# Editing an antibody Fv against a FeoA-like domain

An arginine on a loop, just ahead of a helix bearing two more arginines, was the landmark of this site. The target was a ferrous iron transporter FeoA-like domain-containing protein from the Terrabacteria group, and the binder was an antibody Fv. All structures and binding outcomes here were computed, not measured.

Target sequence: MTLDELPRSGRAMVTGLDASGAARRRLMDLGVLPGVEVTAEGTSPLGDPTAYRVRDTVIALRRVQARGIHVVLWGER

Starting design: VH: EVQLVQSGAEVKKPGESLKISCKASGYTSTEALYGWVRQMPGKGLEWMGIIDLGDSRTRYSPSFQGQVTISADKSISTAYLQWSSLKASDTAMYYCARDTAEFLYFAYWGQGTLVTVSS VL: DIQMTQSPSSLSASVGDRVTITCQASQDVGFYLNWYQQKPGKAPKLLIYDADNLQTGVPSRFSGSGSGTDFTLTISSLQPEDIATYYCQQMNGFSPATFGQGTKVEIK

Co-folded model of the target and the binder:
């Protein structure tokens, strides 16, 4: 599934990124890496962007960005 | 190429209604957000609000909540800014702007619409 | 509301000078801080997004830095075409966006 499909308070593990170049490097610098847990914290009143917790940091991702981040639900081993 | 073309300058009297437009052309994302920005003569930029053209969800600056109406017609890729009763203090330049859909910053700007409200 | 305060309000510098403009947020805005240039009689133009990313087509003499509450726009070597008013803006989609009051840059 992709990160934009994660419901509020949902937890997931990153499995891959579609982004390349500078966009990919920025996501990786923010801690969005394969094997890392992400949690959906809440969506803005407009329904985009959504706040995600990655380690100790909360980042806002637009739906277009989140759609390029592949995840599996945390605890589905 | 995204282009934002605004409706022409307006000269109005206090108490009159007004609706100005911002038409997007070129590549149009269904997920891009459109904003309105006021600039009073000789003053800085003020964010008025933002709208999703797809579903018309809108958010206003507290300073403009209840003072204007932001609306859209997605069938013609157009955003609107509307007053039911203009005041002399509404005299300003009004810009529309669009984000990139991937990021929430104003990458594209219209040419501006000058609104003059005087007796 | 998040207040954005720019310094200085105006400045005058010579061609070739290094120019620094600061922007201070009343609350932590992370890296969600943009810089715009507005030349007289023209619409604003995006220069820097998300604190330090240069927009496509903007000359490399422009750079941004900072995070949290303190941000800086730098012009490494001022050119005549850089006469403009510069605005910072915080915008993250969760709180109302706000602009700084602007910094007018002139050539001596």
């Amino acid at each position: 599934m992709t990160l934009d499909e994660l419901p509020r308070s949902g937890r997931a593990m990153v499995t891959g990124l579609d982004a390349s170049g500078a966009a990919r490097r920025r996501l990786m610098d923010l801690g969005v890496l394969p094997g890392v847990e992400v949690t959906a914290e809440g969506t803005s009143p407009l329904g985009d962007p959504t706040a995600y917790r990655v380690r100790d940091t909360v980042i806002a991702l637009r739906r277009v960005q989140a759609r390029g981040i592949h995840v599996v639900l945390w605890g589905e081993r | 190429e995204v282009q934002l073309v605004q409706s022409g300058a307006e000269v109005k009297k206090p108490g009159e209604s007004l609706k100005i437009s911002c038409k997007a052309s070129g590549y149009t994302s269904t997920e891009a957000l459109y904003g309105w920005v006021r600039q009073m003569p000789g003053k800085g930029l003020e964010w008025m609000g933002i709208i999703d053209l797809g579903d018309s969800r809108t958010r206003y600056s507290p300073s403009f909540q209840g003072q204007v109406t932001i609306s859209a017609d997605k069938s013609i890729s157009t955003a609107y800014l509307q007053w039911s009763s203009l005041k002399a203090s509404d005299t300003a330049m009004y810009y529309c702007a669009r984000d990139t859909a991937e990021f929430l910053y104003f990458a594209y700007w219209g040419q501006g619409t000058l609104v003059t409200v005087s007796s | 509301d998040i207040q954005m305060t720019q310094s200085p309000s105006s400045l005058s510098a010579s061609v070739g000078d290094r120019v620094t403009i600061t922007c201070q947020a009343s609350q932590d805005v992370g890296f969600y801080l943009n810089w715009y240039q507005q030349k007289p009689g023209k619409a604003p133009k995006l220069l820097i997004y998300d604190a330090d990313n240069l927009q496509t087509g903007v000359p490399s003499r422009f750079s941004g830095s900072g995070s949290g509450t303190d941000f800086t726009l730098t012009i490494s070597s001022l050119q005549p075409e850089d006469i403009a008013t510069y605005y910072c803006q915080q915008m993250n989609g969760f709180s109302p966006a706000t602009f700084g009051q602007g910094t007018k840059v002139e050539i001596k």

Binder residues are marked HC (heavy chain) or LC (light chain) and numbered sequentially along each chain; unmarked residues belong to the target.

At the start, the landmark Arg62 formed a salt bridge with HC Asp99 and hydrogen bonds with the heavy-chain backbone. CDR-H2 rested against Leu46, on a neighboring target loop. LC Phe94 covered a patch around Pro49, while LC Phe31 met Arg26 and Leu30 on a helix. Each variant was made from the best design so far, called the working design, and compared with it.

## Lysine in place of HC Phe103

For the HC Lys103 variant, the predicted result was a large loss of binding relative to the working design. HC Phe103, in CDR-H3, had hydrogen-bonded to Arg62 through its backbone. With lysine, the complex could not be modelled reliably. Trading an aromatic ring for a positive charge probably suited this arginine-rich surface poorly, and phenylalanine stayed.

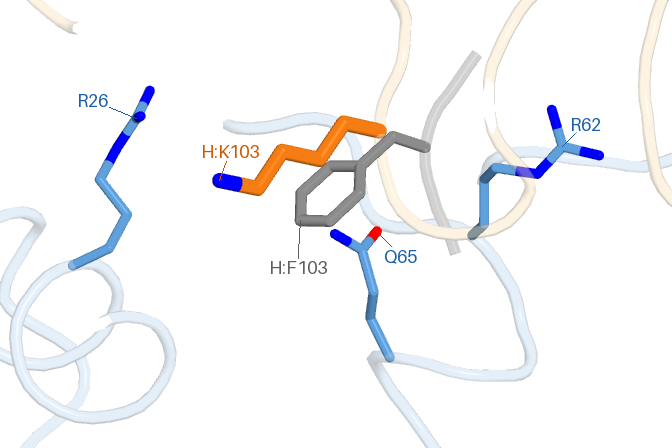
Lysine in place of HC Phe103, with the old side chain gray, the new one orange, and target Arg26, Arg62 and Gln65 blue. Throughout, dashed lines are the polar contacts of just the one model drawn; the text follows the consensus of the predictions, so the two can differ.

## Phenylalanine in place of HC Leu33

Our calculations indicated that HC Phe33 favored complex formation. Leucine at this CDR-H1 position had touched only Arg62, whereas the ring reached Leu46 and Asp48 too. Its broad face plausibly bridged the two target loops, outweighing the loss of the contacts that HC Phe103 and HC Leu104 had made with Arg62. This variant became the working design.

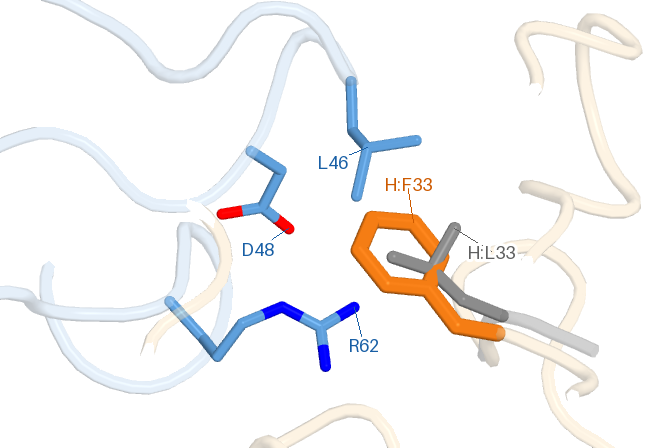
Phenylalanine in place of HC Leu33, with target Leu46, Asp48 and Arg62.

## Lysine in place of HC Arg57, glycine in place of HC Ala101, serine in place of LC Gly30

Carrying these three edits, the modelled complex appeared less stable than that of the working design. HC Lys57 kept the arginine's contact with Leu46 but not with Gly47. HC Gly101 lost the backbone hydrogen bond to Arg62, and LC position 30 had no consistent contact with either residue in place. HC Glu31 also came near the like-charged Asp48. This variant alone could not apportion the loss, and it was set aside.

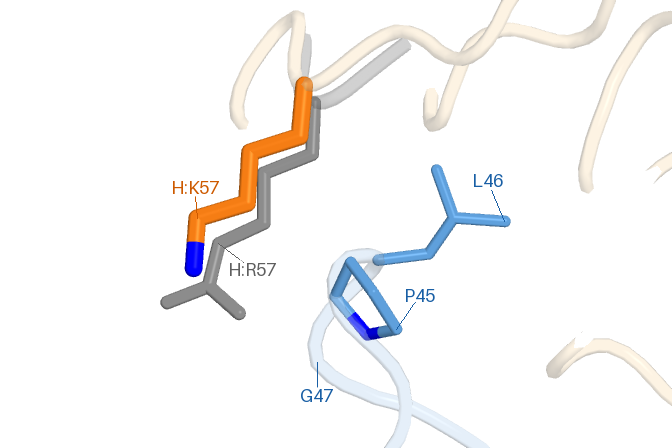
Lysine in place of HC Arg57, with target Pro45, Leu46 and Gly47.

## Lysine in place of HC Arg57

Versus the working design, the HC Lys57 variant was predicted to be about as good a binder. This CDR-H2 side chain again held Leu46 and released Gly47. Both arginine and lysine have a long hydrocarbon stem, which may have been all Leu46 needed. The preceding loss therefore probably involved the other edits. Arginine stayed.

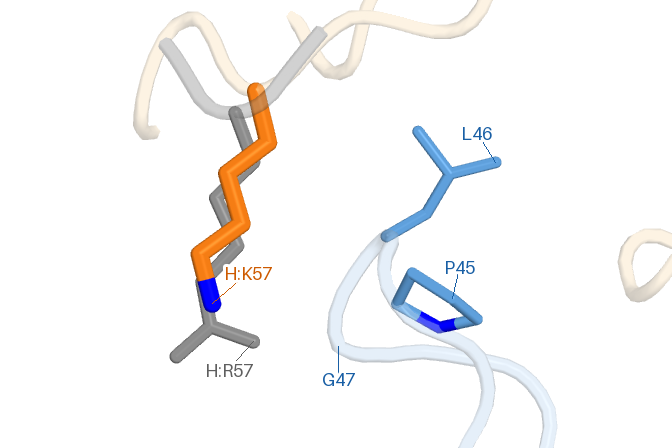
The single edit of lysine in place of HC Arg57, with target Pro45, Leu46 and Gly47.

## Arginine in place of HC Glu102

Set against the working design, the HC Arg102 variant was expected to bind much more weakly. The CDR-H3 glutamate had leaned on Val64, and no dependable binding arrangement emerged without it. Val64 lies among Arg62, Arg63 and Arg67, so charge repulsion was a likely cause. Glutamate was kept.

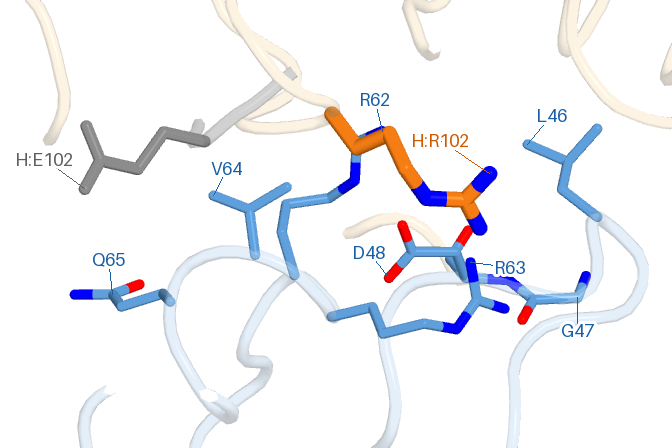
Arginine in place of HC Glu102, laid onto the earlier design's pose, with target Leu46, Gly47, Asp48 and Arg62 through Gln65.

## Glycine in place of HC Ala101

The HC Gly101 variant was predicted to bind the target less well. Alanine's backbone had hydrogen-bonded to Arg62; glycine only grazed Arg62 and Val64. A new hydrogen bond from HC Arg57 to the Pro45 backbone and a contact between HC Leu104 and Pro49 did not compensate. Glycine may have made CDR-H3 too flexible, which could also explain the earlier triple variant. Alanine remained.

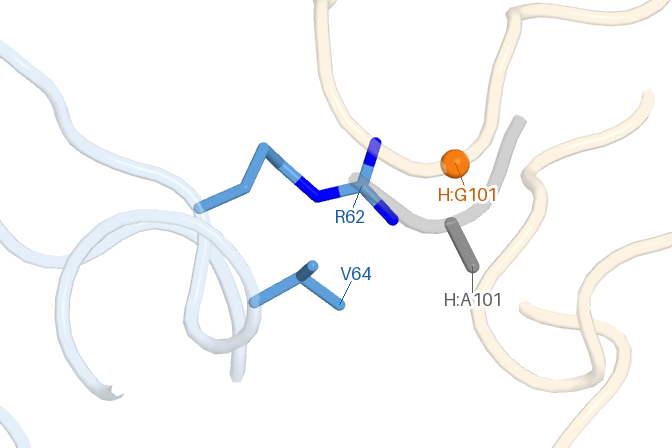
Glycine in place of HC Ala101, with target Arg62 and Val64.

## Tryptophan in place of HC Phe33, asparagine in place of HC Phe103, tyrosine in place of LC Asn92

For these edits together, the computed result was a large loss of binding. Beforehand, HC Phe33 had spanned Leu46, Asp48 and Arg62, HC Phe103 had rested on Gln65, and LC Asn92 had skimmed Pro49 and Ala60. The variant could not be placed on the target with confidence. Crowding or the loss of a ring might have been responsible, but no single edit could be blamed. None was kept.

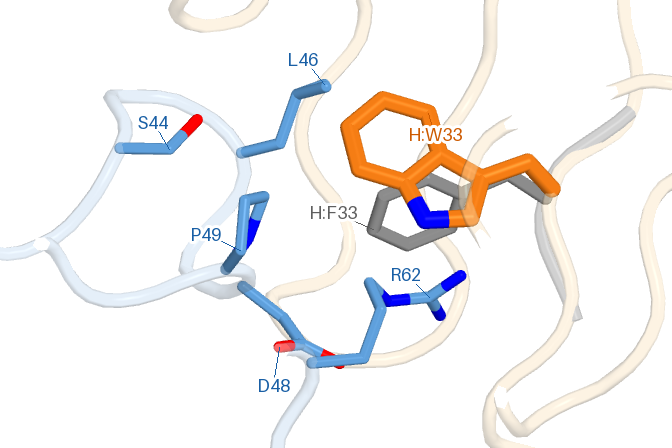
Tryptophan in place of HC Phe33, laid onto the earlier design's pose, with target Ser44, Leu46, Asp48, Pro49 and Arg62.

## Methionine in place of HC Ala101

Our calculations indicated that HC Met101 strongly disfavored complex formation. Alanine had held its backbone within hydrogen-bonding reach of Arg62, but methionine yielded no trustworthy model of the complex. Taken with the glycine result, this suggested a tight space needing a small side chain that still restrained the loop. Alanine stayed.

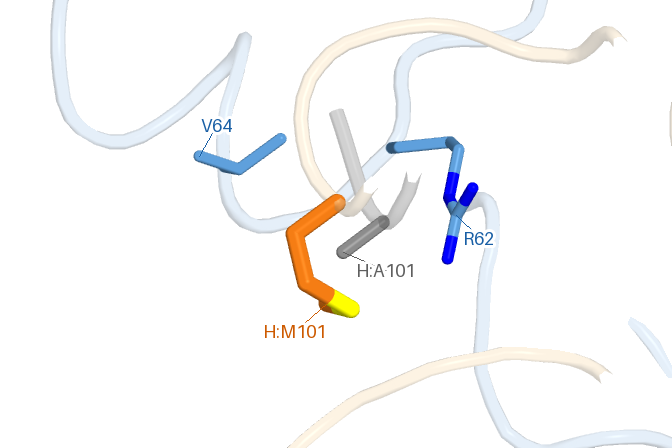
Methionine in place of HC Ala101, with target Arg62 and Val64.

## Aspartate in place of LC Asn92

Carrying LC Asp92, the modelled complex appeared less stable. Both residues at this CDR-L3 position merely brushed Pro49 and Ala60, and HC Leu104 actually gained contact with Arg62. The contacts did not explain the loss, and asparagine was retained.

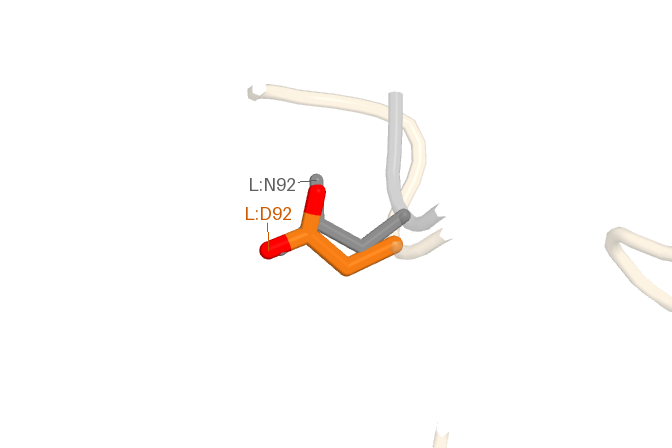
Aspartate in place of LC Asn92, with no target residue close enough to be drawn.

## Asparagine in place of HC Asp52

Versus the working design, the HC Asn52 variant was predicted to be the stronger binder. The CDR-H2 aspartate had scarcely reached Leu46, whereas asparagine hydrogen-bonded to its backbone. An amide can donate a hydrogen bond to a carbonyl, which a charged carboxylate cannot, and this probably explained the gain. The variant became the working design.

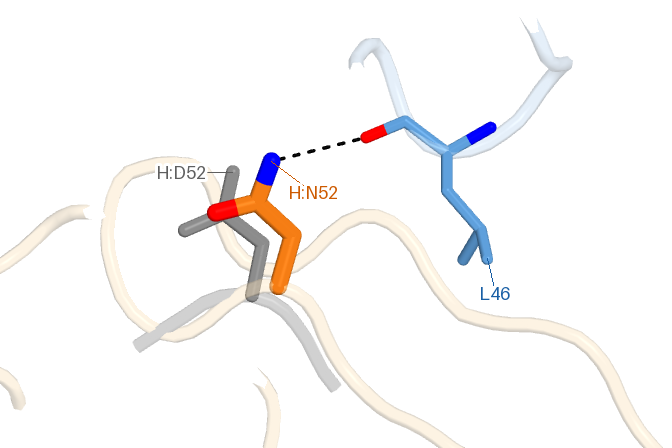
Asparagine in place of HC Asp52, with target Leu46.

## Methionine in place of HC Leu104, glycine in place of LC Tyr32, leucine in place of LC Phe94

Set against the working design, this variant was expected to bind far more weakly. HC Met104 sat more firmly than leucine against Pro49 and Arg62, and HC Arg59 reached Pro45. However, LC Tyr32 had lain against Ala60 and hydrogen-bonded to its backbone, and glycine did neither. LC Phe94 had covered Thr43, Ser44, Pro49, Thr50, Ala51 and Ala60; leucine kept only Ala51. The light-chain losses probably dominated, and all three edits were dropped.

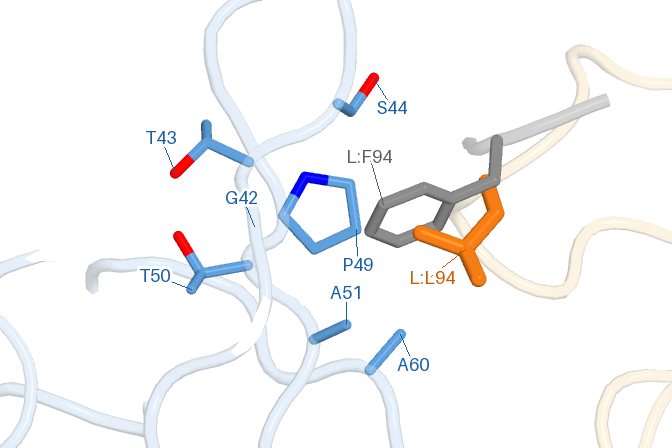
Leucine in place of LC Phe94, with target Gly42, Thr43, Ser44, Pro49, Thr50, Ala51 and Ala60.

## Tryptophan in place of HC Phe103, LC Tyr32 and LC Phe94

The triple tryptophan variant was predicted to bind the target less well. HC Trp103 added Ala23 to its Gln65 contact, LC Trp94 extended its patch to Pro45, and HC Glu31 gained a salt bridge with Arg63. LC Trp32 still touched Ala60 but lost the hydrogen bond. That loss, or strain from the larger rings, may have outweighed the wider contact. The working design was unchanged.

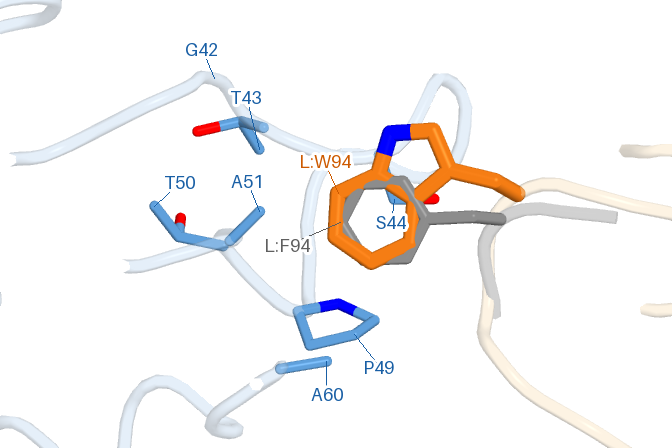
Tryptophan in place of LC Phe94, with target Gly42, Thr43, Ser44, Pro49, Thr50, Ala51 and Ala60.

## Isoleucine in place of LC Phe94

For the LC Ile94 variant, the predicted result was a large loss of binding. Where the CDR-L3 phenylalanine had covered a broad patch, isoleucine made only glancing contact with Ser44, Pro49 and Ala60. As leucine had hinted, hydrophobicity alone seemed insufficient: these small target residues apparently needed a wide, flat ring. Phenylalanine stayed.

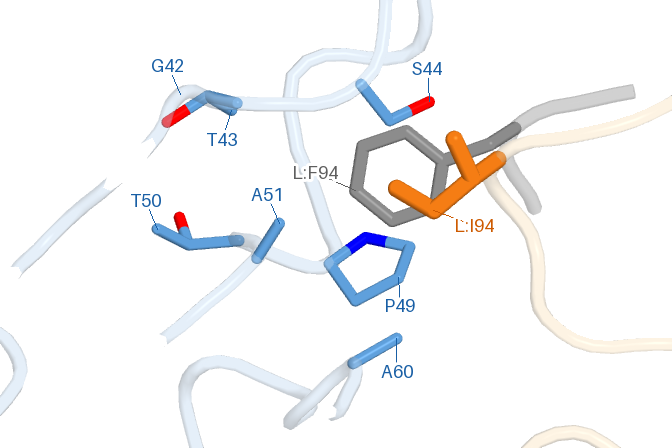
Isoleucine in place of LC Phe94, with target Gly42, Thr43, Ser44, Pro49, Thr50, Ala51 and Ala60.

## Phenylalanine in place of LC Tyr32, glutamate in place of LC Asp50, arginine in place of LC Gly93

Our calculations indicated that these edits together strongly disfavored complex formation. LC Phe32, lacking the hydroxyl, lost the hydrogen bond and most contact with Ala60. LC Arg93 gave up glycine's backbone hydrogen bond to Ser44 and only grazed Pro49. LC Glu50 preserved aspartate's salt bridge and backbone hydrogen bond with Arg26, making the other two edits likelier causes. New contacts of HC Arg57 with Pro45 and HC Leu104 with Arg62 did not rescue the variant, which was discarded.

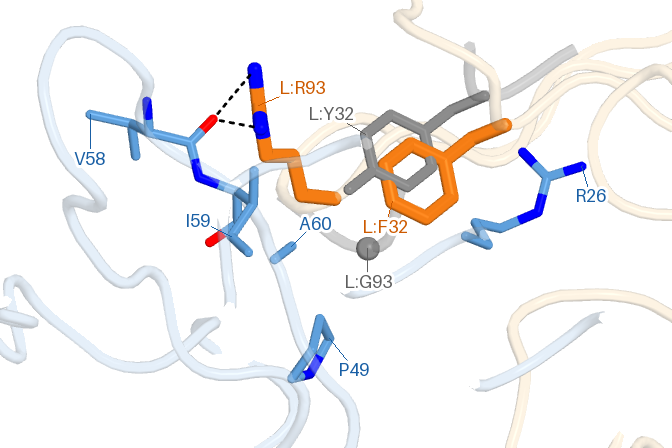
Arginine in place of LC Gly93 and phenylalanine in place of LC Tyr32, with target Arg26, Pro49, Val58, Ile59 and Ala60.

## Lysine in place of HC Arg57, alanine in place of HC Tyr105, tyrosine in place of LC Phe31

Carrying these three edits, the modelled complex appeared more stable than that of the working design. LC Tyr31, in CDR-L1, touched both Arg26 and Leu30, where phenylalanine had by then touched only Leu30. HC Lys57 again kept Leu46 and lost Gly47, and neither residue at HC position 105 made lasting contact. HC Leu104 settled against Arg62, while HC Ala101 lost its hydrogen bond and HC Phe103 left Gln65.

Lysine alone had been neutral earlier, so the gain might have come from the tyrosine or from an indirect effect of the alanine on CDR-H3. Neither was tested separately. All three edits entered the working design.

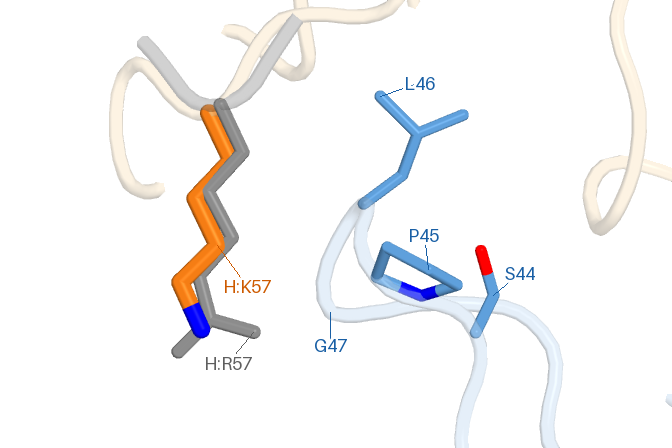
Lysine in place of HC Arg57, with target Ser44, Pro45, Leu46 and Gly47.

## Tyrosine in place of HC Phe103

Versus the working design, the HC Tyr103 variant was predicted to be about as good a binder. Phenylalanine had only brushed Arg62, while tyrosine restored a backbone hydrogen bond to it. The parity suggested that keeping a similar ring mattered more than that bond. Phenylalanine was retained.

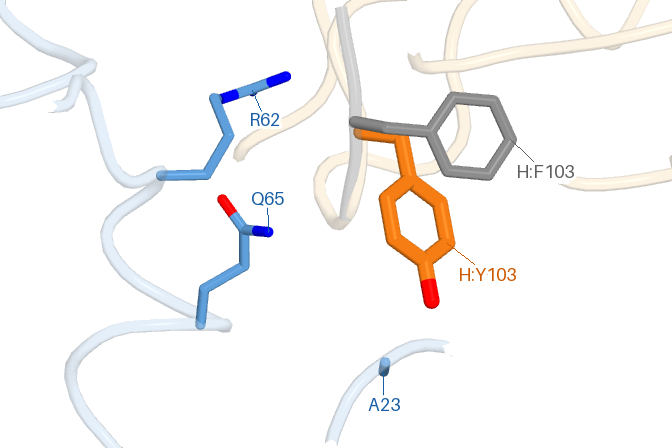
Tyrosine in place of HC Phe103, with target Ala23, Arg62 and Gln65.

## Tryptophan in place of HC Phe33, threonine in place of LC Tyr32, asparagine in place of LC Asp50

Set against the working design, this variant was expected to bind much more weakly. HC Trp33 kept phenylalanine's contacts and added Pro49, and LC Asn50 kept the backbone hydrogen bond to Arg26. LC Thr32 lost tyrosine's hold on Ala60 altogether. That was the most visible defect, although the bulkier ring or the lost negative charge could have contributed. The edits were not kept.

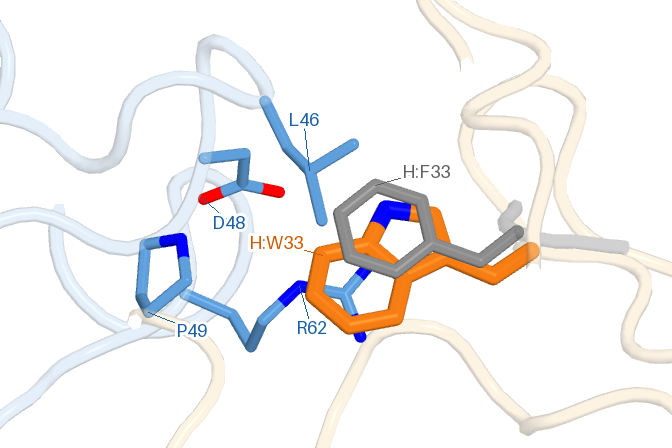
Tryptophan in place of HC Phe33, with target Leu46, Asp48, Pro49 and Arg62.

## The resulting design

The best design overall carried HC Phe33, HC Asn52, HC Lys57, HC Ala105 and LC Tyr31. It was predicted to bind far better than the starting design, with moderate confidence in the modelled interface.

Final design: VH: EVQLVQSGAEVKKPGESLKISCKASGYTSTEAFYGWVRQMPGKGLEWMGIINLGDSKTRYSPSFQGQVTISADKSISTAYLQWSSLKASDTAMYYCARDTAEFLAFAYWGQGTLVTVSS VL: DIQMTQSPSSLSASVGDRVTITCQASQDVGYYLNWYQQKPGKAPKLLIYDADNLQTGVPSRFSGSGSGTDFTLTISSLQPEDIATYYCQQMNGFSPATFGQGTKVEIK

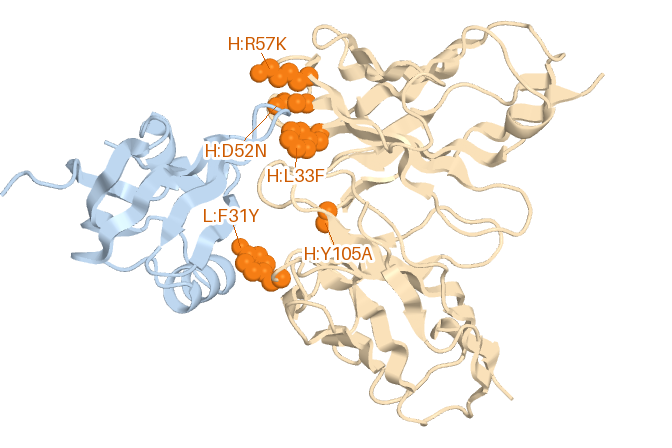
The whole final complex, with the target pale blue, the binder pale orange, and side chains that differ from the start as orange spheres.

## What the predictions favored for this target

Around Arg62 and Leu46, the predictions favored phenylalanine at HC position 33 to span both loops, and an amide at HC position 52 to bond with the Leu46 backbone. Either arginine or lysine served at HC position 57. Acidic partners for the target's arginines recurred: HC Asp99 paired with Arg62, HC Glu31 with Arg67 and LC Asp52 with Arg26, although these were never edited. CDR-H3 fared best with alanine at position 101, glutamate at 102, and phenylalanine or tyrosine at 103.

On the light chain, the predictions favored a flat ring at position 94 over the Pro49 patch, with phenylalanine the best supported. They also favored tyrosine at position 32 for the Ala60 backbone, glycine at 93 beside Ser44, and tyrosine at 31 against Arg26 and Leu30, though those positions were changed only in combinations.

The models argued against positive charge at HC positions 102 and 103, glycine or a long side chain at HC position 101, aspartate at LC position 92, and an aliphatic residue at LC position 94. Every variant with added tryptophan was also predicted to bind more weakly, always alongside other edits, so broader contact alone was a poor guide to a better design.